The starting design was a 69-residue minibinder that laid two helices and their connecting loop against the target, a DUF4232 domain-containing protein from Streptomyces hygroscopicus. All structures and outcomes described here were computed, and none was checked by experiment.

Target sequence: MGIAADVSASARRCTTRQLEASWASETGPDMNNDGQQTVLVMLKNTGSADCSMVGFPGVQLQTAHGETWDLRRDNEKPRPVTVSPGEQVAFDITFLASTRDDDRKFAPDQVVITPPNERRNLVLDWPYGGALLDQSGATRPGTFIGPVNAAM

Starting design: QNMSLSRLKYILNNMKENYDWVKSEYEKRGGGKSEEYSKEFFDQFEEDYLEDKAILEEAIKEKEKEEKQ

Backbone model:
Amino acid sequence: MGIAADVSASARRCTTRQLEASWASETGPDMNNDGQQTVLVMLKNTGSADCSMVGFPGVQLQTAHGETWDLRRDNEKPRPVTVSPGEQVAFDITFLASTRDDDRKFAPDQVVITPPNERRNLVLDWPYGGALLDQSGATRPGTFIGPVNAAM
Amino acid sequence: QNMSLSRLKYILNNMKENYDWVKSEYEKRGGGKSEEYSKEFFDQFEEDYLEDKAILEEAIKEKEKEEKQ
Repeated sequence: MGIAADVSASARRCTTRQLEASWASETGPDMNNDGQQTVLVMLKNTGSADCSMVGFPGVQLQTAHGETWDLRRDNEKPRPVTVSPGEQVAFDITFLASTRDDDRKFAPDQVVITPPNERRNLVLDWPYGGALLDQSGATRPGTFIGPVNAAM
Repeated sequence: QNMSLSRLKYILNNMKENYDWVKSEYEKRGGGKSEEYSKEFFDQFEEDYLEDKAILEEAIKEKEKEEKQ
């Protein structure tokens, strides 16, 4: 029972159903720049109660042709975050844009996001065009994701 | 709902890695002495993980059975 025993200050985990994903900012990466690029995904708590999140999401890039690439996590230390109704957390996707004709390319169409410790996913369209340098088989790729952090 | 076997395994592995990190941090911080990693938080986190792990493992077994047909 909720009101008087509201020790739910120790918030239950954020579920996929209460989260809404979006790309941060209207300014995107420069897909013609061969340097490492970073984009942010926002996860908004659309529920009515605080919820908590910790760790790395699962992120799968998909091409329009059904090719998939499960991204590796970086080495950042995850920290728990509490997300109030209407507030957001963010995580980074870091990648290398493909700029040369002879590059092995991966052209993302959709991004499938599984929030940390969740089984259900959220789907975003890739809005930036271009292609990534395809490192899906690499052991030390320049493409990876960061853990969820409080958004500023 | 109709996740591939490889997708199910990816999700389970990611979830296990998150759990291992959180458990390690919980223990390093004295097993519930930190507000950020309270005992109440970790007990619920662990319970949720074990429940989801069981669900994913059953789904993986079901997919593997389908591949044998």

On the binder's first helix, Arg7 and Glu17 formed salt bridges with target Asp70 and Arg73, respectively, while Tyr10, Asn14 and Asn18 hydrogen-bonded to the target's backbone. In the binder's loop, Glu36 paired with target Arg79. The second helix set Phe41 against target Pro80 and Phe45 against target Val54 and Asn117, and its Asp52 bridged target Arg13 and Arg119. Each mutant was built from the best design so far and compared with it, and substitutions were carried forward only when the mutant ranked better.

The mutant V22P/F41L ranked far worse than the starting design. Binder Val22 and Phe41 had rested on target Val54 and Pro80, respectively, but the mutant could not be placed reliably on the target. Proline lacks the backbone hydrogen that a helix relies on, so distortion of the first helix was a plausible cause.

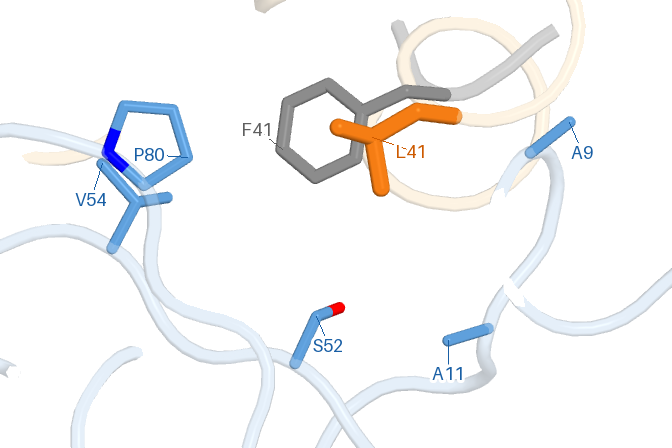
The F41L substitution, with the old side chain in gray, the new one in orange, and target residues including Ser52, Val54 and Pro80 in blue. These views use one predicted model apiece and draw its polar contacts as dashes; the description keeps to bonds found in a majority of the models.

With E17Q/F41L, the modelled interface deteriorated. Binder Leu41 still reached target Pro80, but the neutral Gln17 gave up the salt bridge to target Arg73 and only grazed it. Binder Asn18 also lost its hydrogen bond to that arginine. A looser hold there may have explained the decline, although the smaller side chain at position 41 could have contributed.

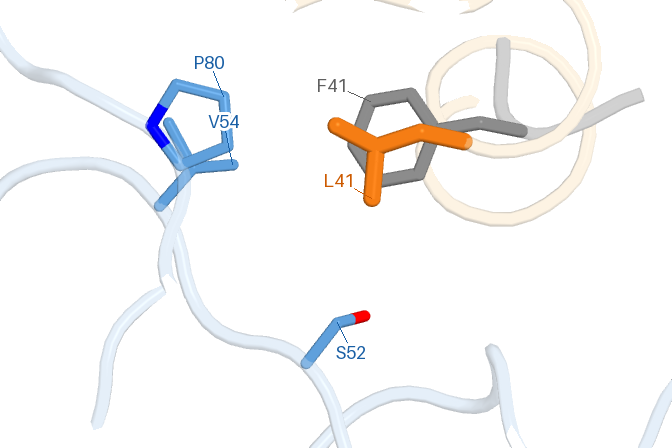
F41L beside target Ser52, Val54 and Pro80.

Predicted affinity decreased sharply for E17K/F41D. Binder Lys17 brought a positive charge to target Arg73, and a backbone hydrogen bond replaced the salt bridge. Binder Asp41 left target Pro80 and merely brushed target Ser10. The binder's Asn14 and Asn18 lost hydrogen bonds to target Phe56 and Arg73, respectively. Reversing a paired charge and putting an acid at a nonpolar contact probably both carried a cost.

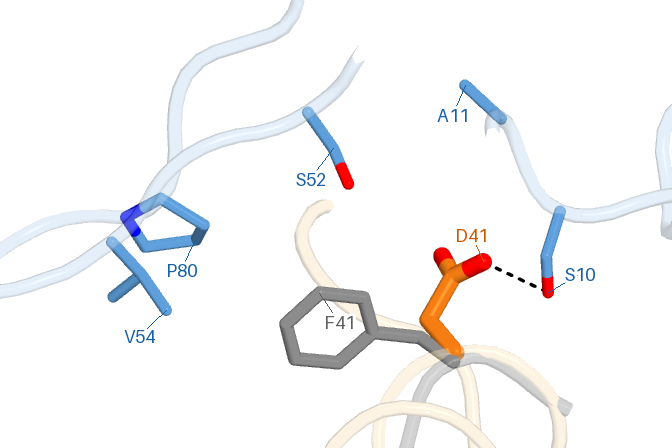
F41D among target Ser10, Ala11, Ser52, Val54 and Pro80.

The single substitution N18H was predicted to be severely damaging. Binder Asn18 had lain against target Gly55, hydrogen-bonding to target Arg73 and the backbone of target Phe56. With histidine, no dependable binding arrangement emerged. A site so close to the target's main chain may have had too little room for a ring.

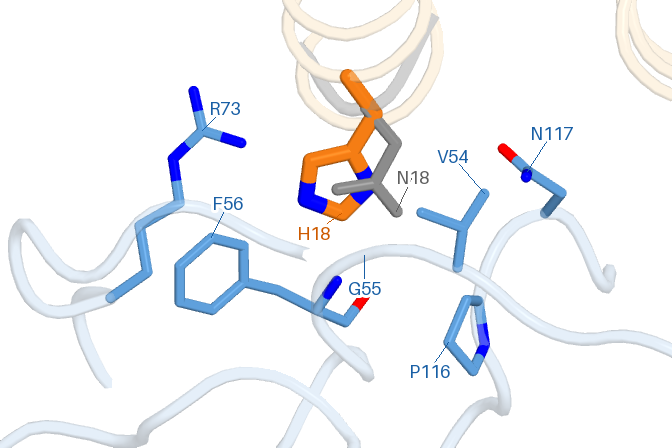
N18H with target Gly55, Phe56, Arg73 and their neighbours.

E25G/E36M ranked much worse. Binder position 25 made no lasting target contact before or after, while Met36 lay against target Arg79 and Pro80 without the glutamate's salt bridge. Losing that charge pair was one likely penalty. Glycine may also have loosened the first helix, since a residue need not touch the target to support the shape of a binder.

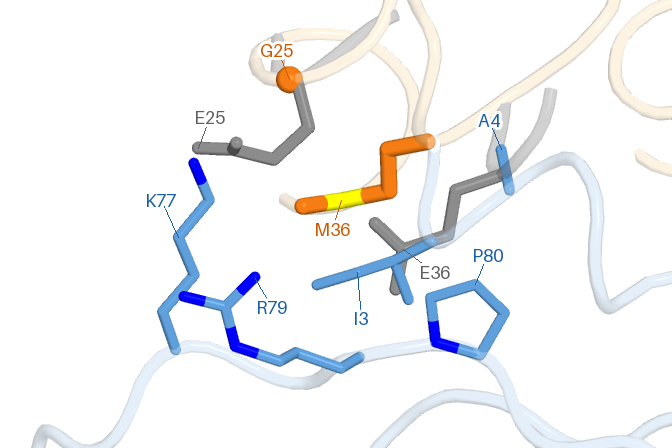
E25G/E36M, shown with target Lys77, Arg79 and Pro80.

With W21Y, the modelled interface improved. Binder Trp21 had leaned on target Pro78; tyrosine kept that contact, extended it to target Lys77 and hydrogen-bonded to the proline's backbone. A smaller ring tipped with a hydroxyl appeared to suit this loop. Farther away, binder Asp48 gained a salt bridge to target Arg12 and contact with target Arg13. This mutant became the best design so far.

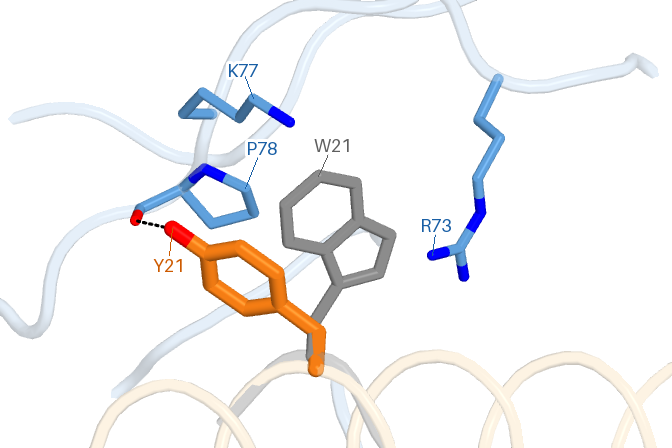
W21Y next to target Arg73, Lys77 and Pro78.

R29Y left predicted affinity essentially unchanged. Binder Arg29 had stood near the like charge of target Arg79, whereas tyrosine made no persistent contact. Binder Asn14 added a hydrogen bond to the backbone of target Pro57. Removing the apparent repulsion brought no clear benefit, perhaps because flexible arginines can avoid each other, and the binder kept Arg29.

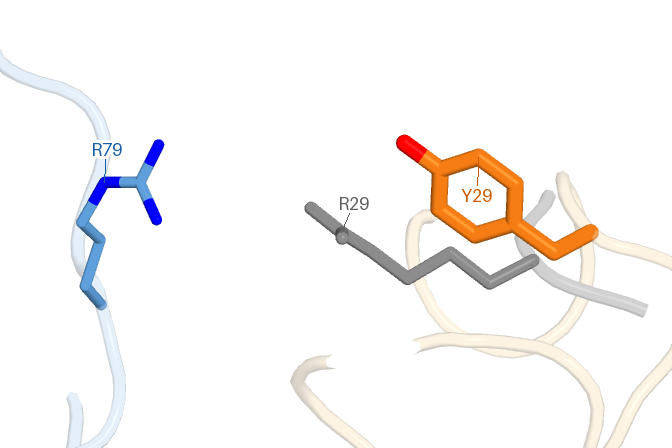
R29Y and target Arg79.

The modelled interface deteriorated greatly with D48I/D52R. Binder Ile48 still touched target Arg13 but could not keep the salt bridge to target Arg12. At binder position 52, an acid paired with target Arg13 and Arg119 became a positive charge close to both. New contacts elsewhere did not compensate, which suggested that this arginine-rich patch needed an acidic partner.

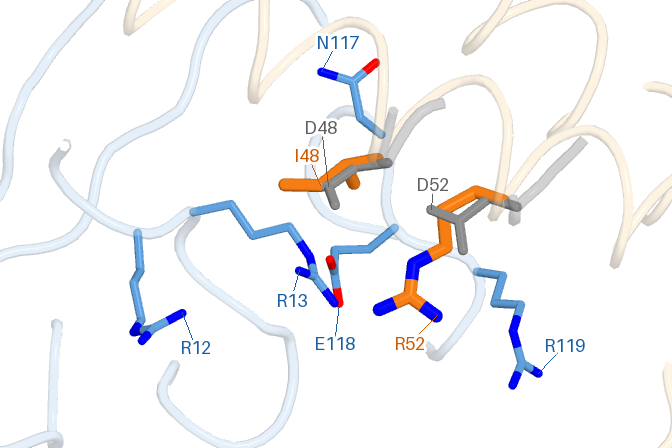
D48I/D52R with target Arg12, Arg13 and Arg119.

E36Q/S38A was predicted to be damaging. Binder Gln36 stayed on target Pro80 but lost the salt bridge to target Arg79. Binder Ser38 had had no stable partner, and alanine only skimmed target Ala9. Glutamine preserves roughly the shape of glutamate, so the result pointed to charge at position 36, as the earlier methionine had, though neither was tested alone.

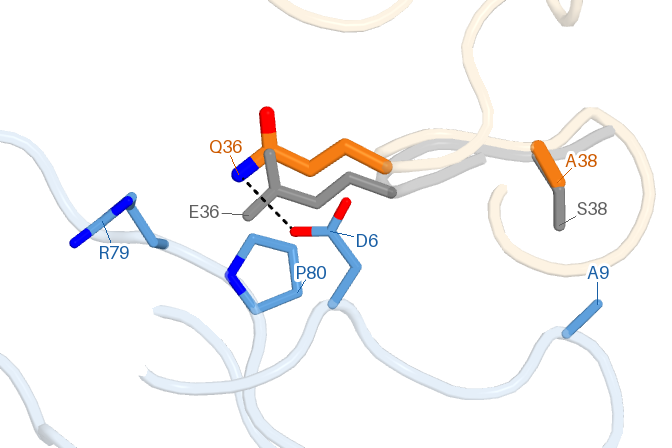
E36Q/S38A with target Asp6, Ala9, Arg79 and Pro80.

Predicted affinity increased with N18D/Q44Y. Binder Asp18 preserved the fit against target Gly55 and the Phe56 backbone, and turned the hydrogen bond with target Arg73 into a salt bridge. Where binder Gln44 had met only target Arg12, tyrosine also covered target Ala11 and Ser8, hydrogen-bonding to the serine. Either gain might have outweighed the losses, which included binder Tyr21's hydrogen bond to target Pro78 and binder Asp48's salt bridge to target Arg12. Both substitutions joined W21Y in the best design so far.

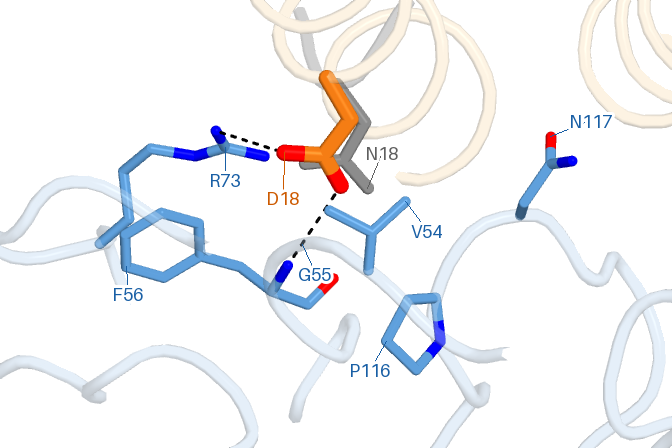
N18D amid target Gly55, Phe56, Arg73 and Asn117.

D52E was predicted to be tolerated, ranking about level with the best design so far. The binder's longer acid maintained the salt bridges to target Arg13 and Arg119, while also approaching the negative target Glu118. Charge seemed to matter more than exact length here, and the aspartate stayed.

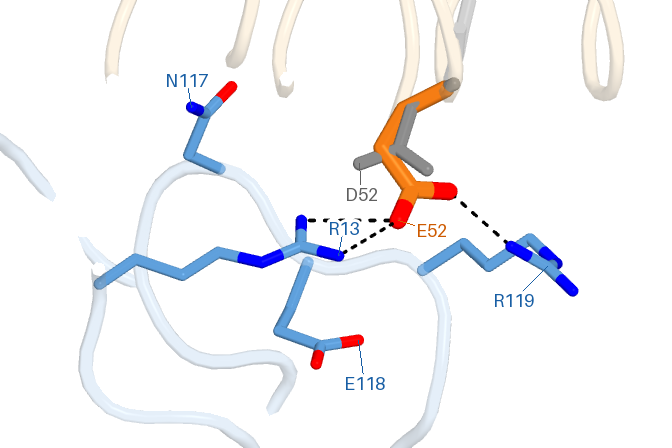
D52E alongside target Arg13, Asn117, Glu118 and Arg119.

F45Y/I55S ranked about the same and was not carried forward. Binder Tyr45 sat on target Val54 and Asn117 as phenylalanine had, and binder Ser55 still met target Arg119, although binder Met15 lost touch with that arginine. With the main contacts preserved, the added hydroxyl and the shortened side chain appeared to make little net difference.

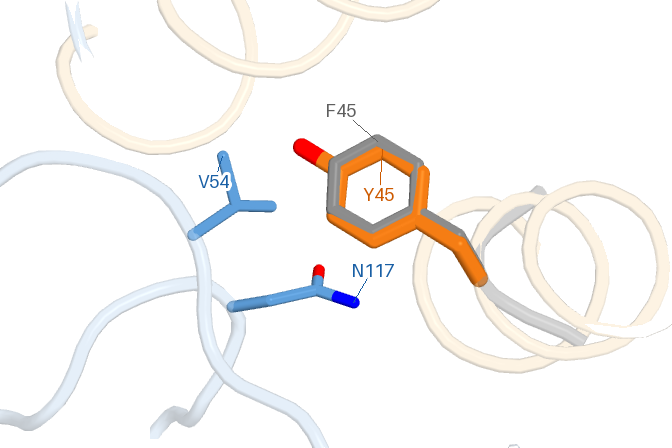
F45Y with target Val54 and Asn117.

D18N/Y21W, which restored two starting residues, ranked worse. Binder Asn18 held target Arg73 by a hydrogen bond in place of the salt bridge. Binder Trp21 kept the contacts with target Lys77 and Pro78 and even hydrogen-bonded to the proline's backbone, so that bond alone could not explain tyrosine's earlier advantage. Since binder Tyr44 remained, the comparison supported the value of Asp18 and Tyr21 as a pair.

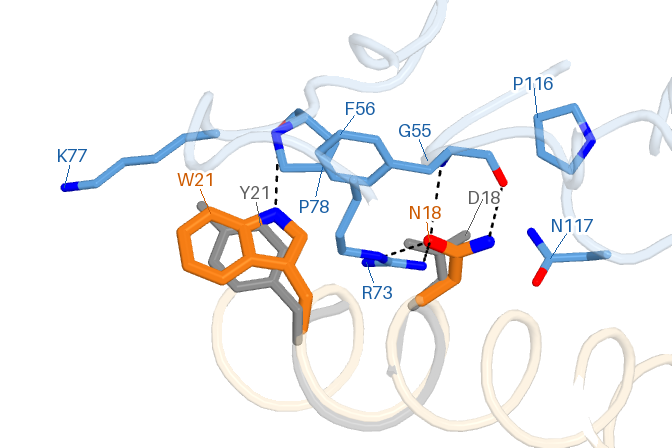
D18N/Y21W near target Gly55, Phe56, Arg73, Lys77 and Pro78.

For Y44W/I55S, predicted affinity decreased steeply. Binder Trp44 exchanged the hydrogen bond to target Ser8 for one to the backbone of target Ala11, and binder Ser55 hydrogen-bonded to target Arg119. On the other helix, binder Asn14 lost hydrogen bonds to target Phe56 and Arg73. Because I55S had been tolerated alongside F45Y, suspicion fell on the bulkier tryptophan, which may have shifted how the binder sat.

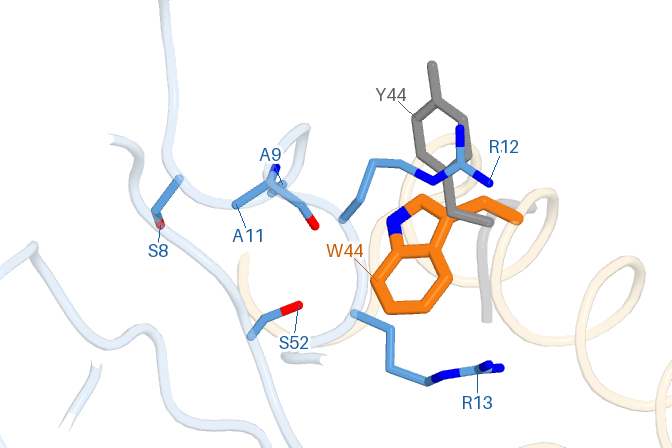
Y44W beside target Ser8, Ala11, Arg12 and Arg13.

R7W/E17L was predicted to be advantageous. Binder Arg7 had touched target Gln60, paired with target Asp70 and hydrogen-bonded to target Thr114. Tryptophan instead spread across the target's strands, over Gly58, Val59, Gln60, Asp70 and Val112. Binder Leu17 stayed against target Arg73 without a salt bridge, and binder Ile11 replaced Met15 on target Arg119. Broad packing may have repaid the lost charge pairs, which can be worth little when exposed to water. The two effects were not separated, and both substitutions entered the best design so far.

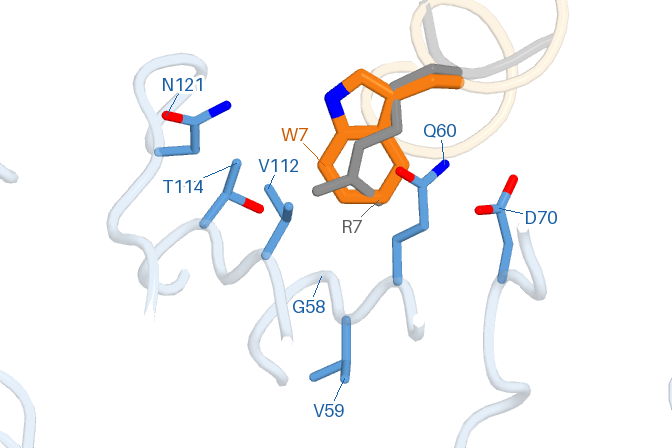
R7W with target Gly58, Val59, Gln60, Asp70, Val112 and Thr114.

The modelled interface held steady with E35D/E47H. Binder position 35 went from no regular contact to a glancing one with target Val7 and Ala9, while position 47 lost its faint contact with target Arg12. Binder Tyr44 gained a hydrogen bond to that arginine. Both substitutions seemed too peripheral to matter much, and neither was kept.

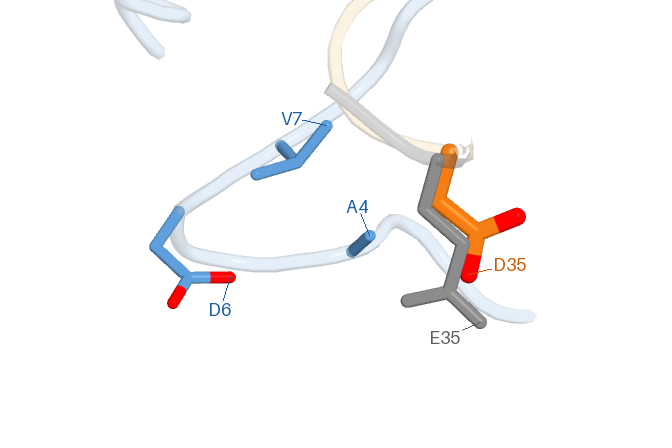
E35D near target Ala4, Asp6 and Val7.

S6K/D18Y ranked far worse. Binder Ser6 had scarcely reached target Asp70, and lysine found a hydrogen bond to target Thr68. Binder Tyr18, however, lost the aspartate's bond to the target's Phe56 backbone and its salt bridge to target Arg73. Nearby, binder Asn14 let go of the backbone of target Phe56 and Pro57. As with histidine, a ring at position 18 probably did not fit this close polar network.

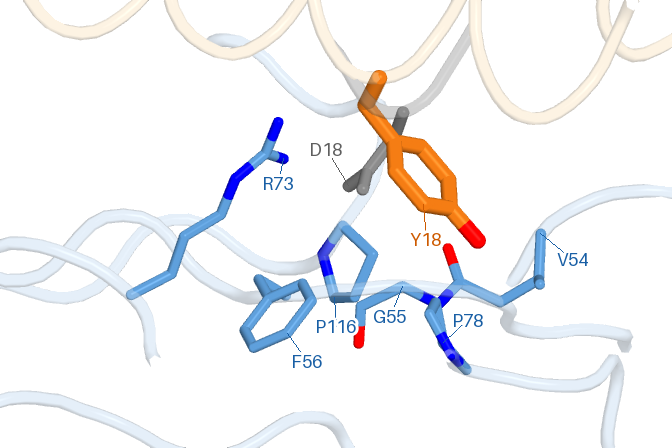
D18Y among target Val54, Gly55, Phe56 and Arg73.

E35Y/L56Q was predicted to be highly damaging. Binder Glu35 had made no consistent contact, whereas Leu56 had lain along target Arg119. The mutant had no trustworthy placement, so its contacts could not explain the result. Loss of the leucine's nonpolar surface was one possibility, and disturbance of the loop by tyrosine another.

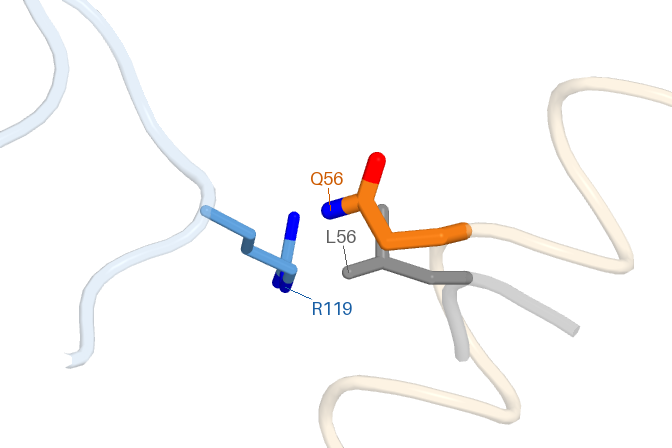
L56Q and target Arg119, with the mutant superimposed on the earlier design's pose.

The best design overall was R7W/E17L/N18D/W21Y/Q44Y. It ranked far better than the starting design, and its interface was predicted with confidence.

Final design: QNMSLSWLKYILNNMKLDYDYVKSEYEKRGGGKSEEYSKEFFDYFEEDYLEDKAILEEAIKEKEKEEKQ

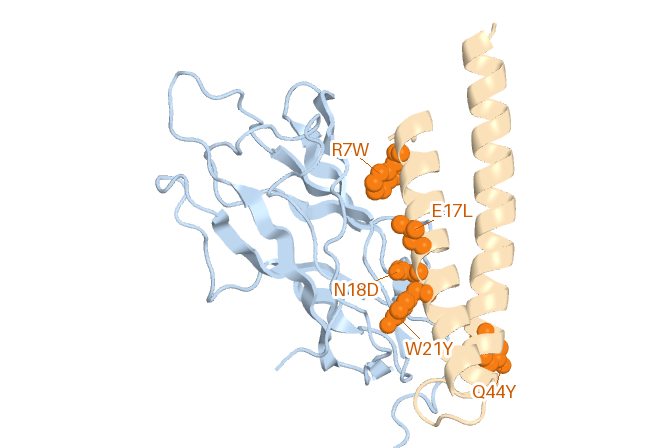
The whole final complex, with the target in pale blue, the binder in pale orange and the side chains that differ from the start as orange spheres.

Taken together, the predictions favored a first helix that met the target's exposed backbone, from Phe56 to Val59, with well-placed polar groups: binder Tyr10, Asn14 and a short side chain at position 18, preferably an aspartate that could also pair with target Arg73. Around these, they favored packing by binder Trp7 on the target's strands, Leu17 along target Arg73, and Tyr21 on target Lys77 and Pro78. Of the retained substitutions, only W21Y was tested alone.

Elsewhere, the predictions favored acids facing the target's arginines, with binder Glu36 at target Arg79 and either aspartate or glutamate at binder position 52, between target Arg13 and Arg119. Aromatic rings covered the surface in between: binder Phe41 on target Pro80, Tyr44 on target Ala11 and Arg12, and phenylalanine or tyrosine at position 45 on target Val54.

The changes to avoid, mostly inferred from paired substitutions, were rings at binder position 18, positive charges at 17 or 52, loss of the acid at 36, smaller or charged residues at 41, tryptophan at 44, and proline or glycine within the first helix. In these models, a salt bridge could be given up where broad packing was gained, but new contacts did not rescue mutants in which binder Asn14 or position 18 lost its hold on the target's backbone.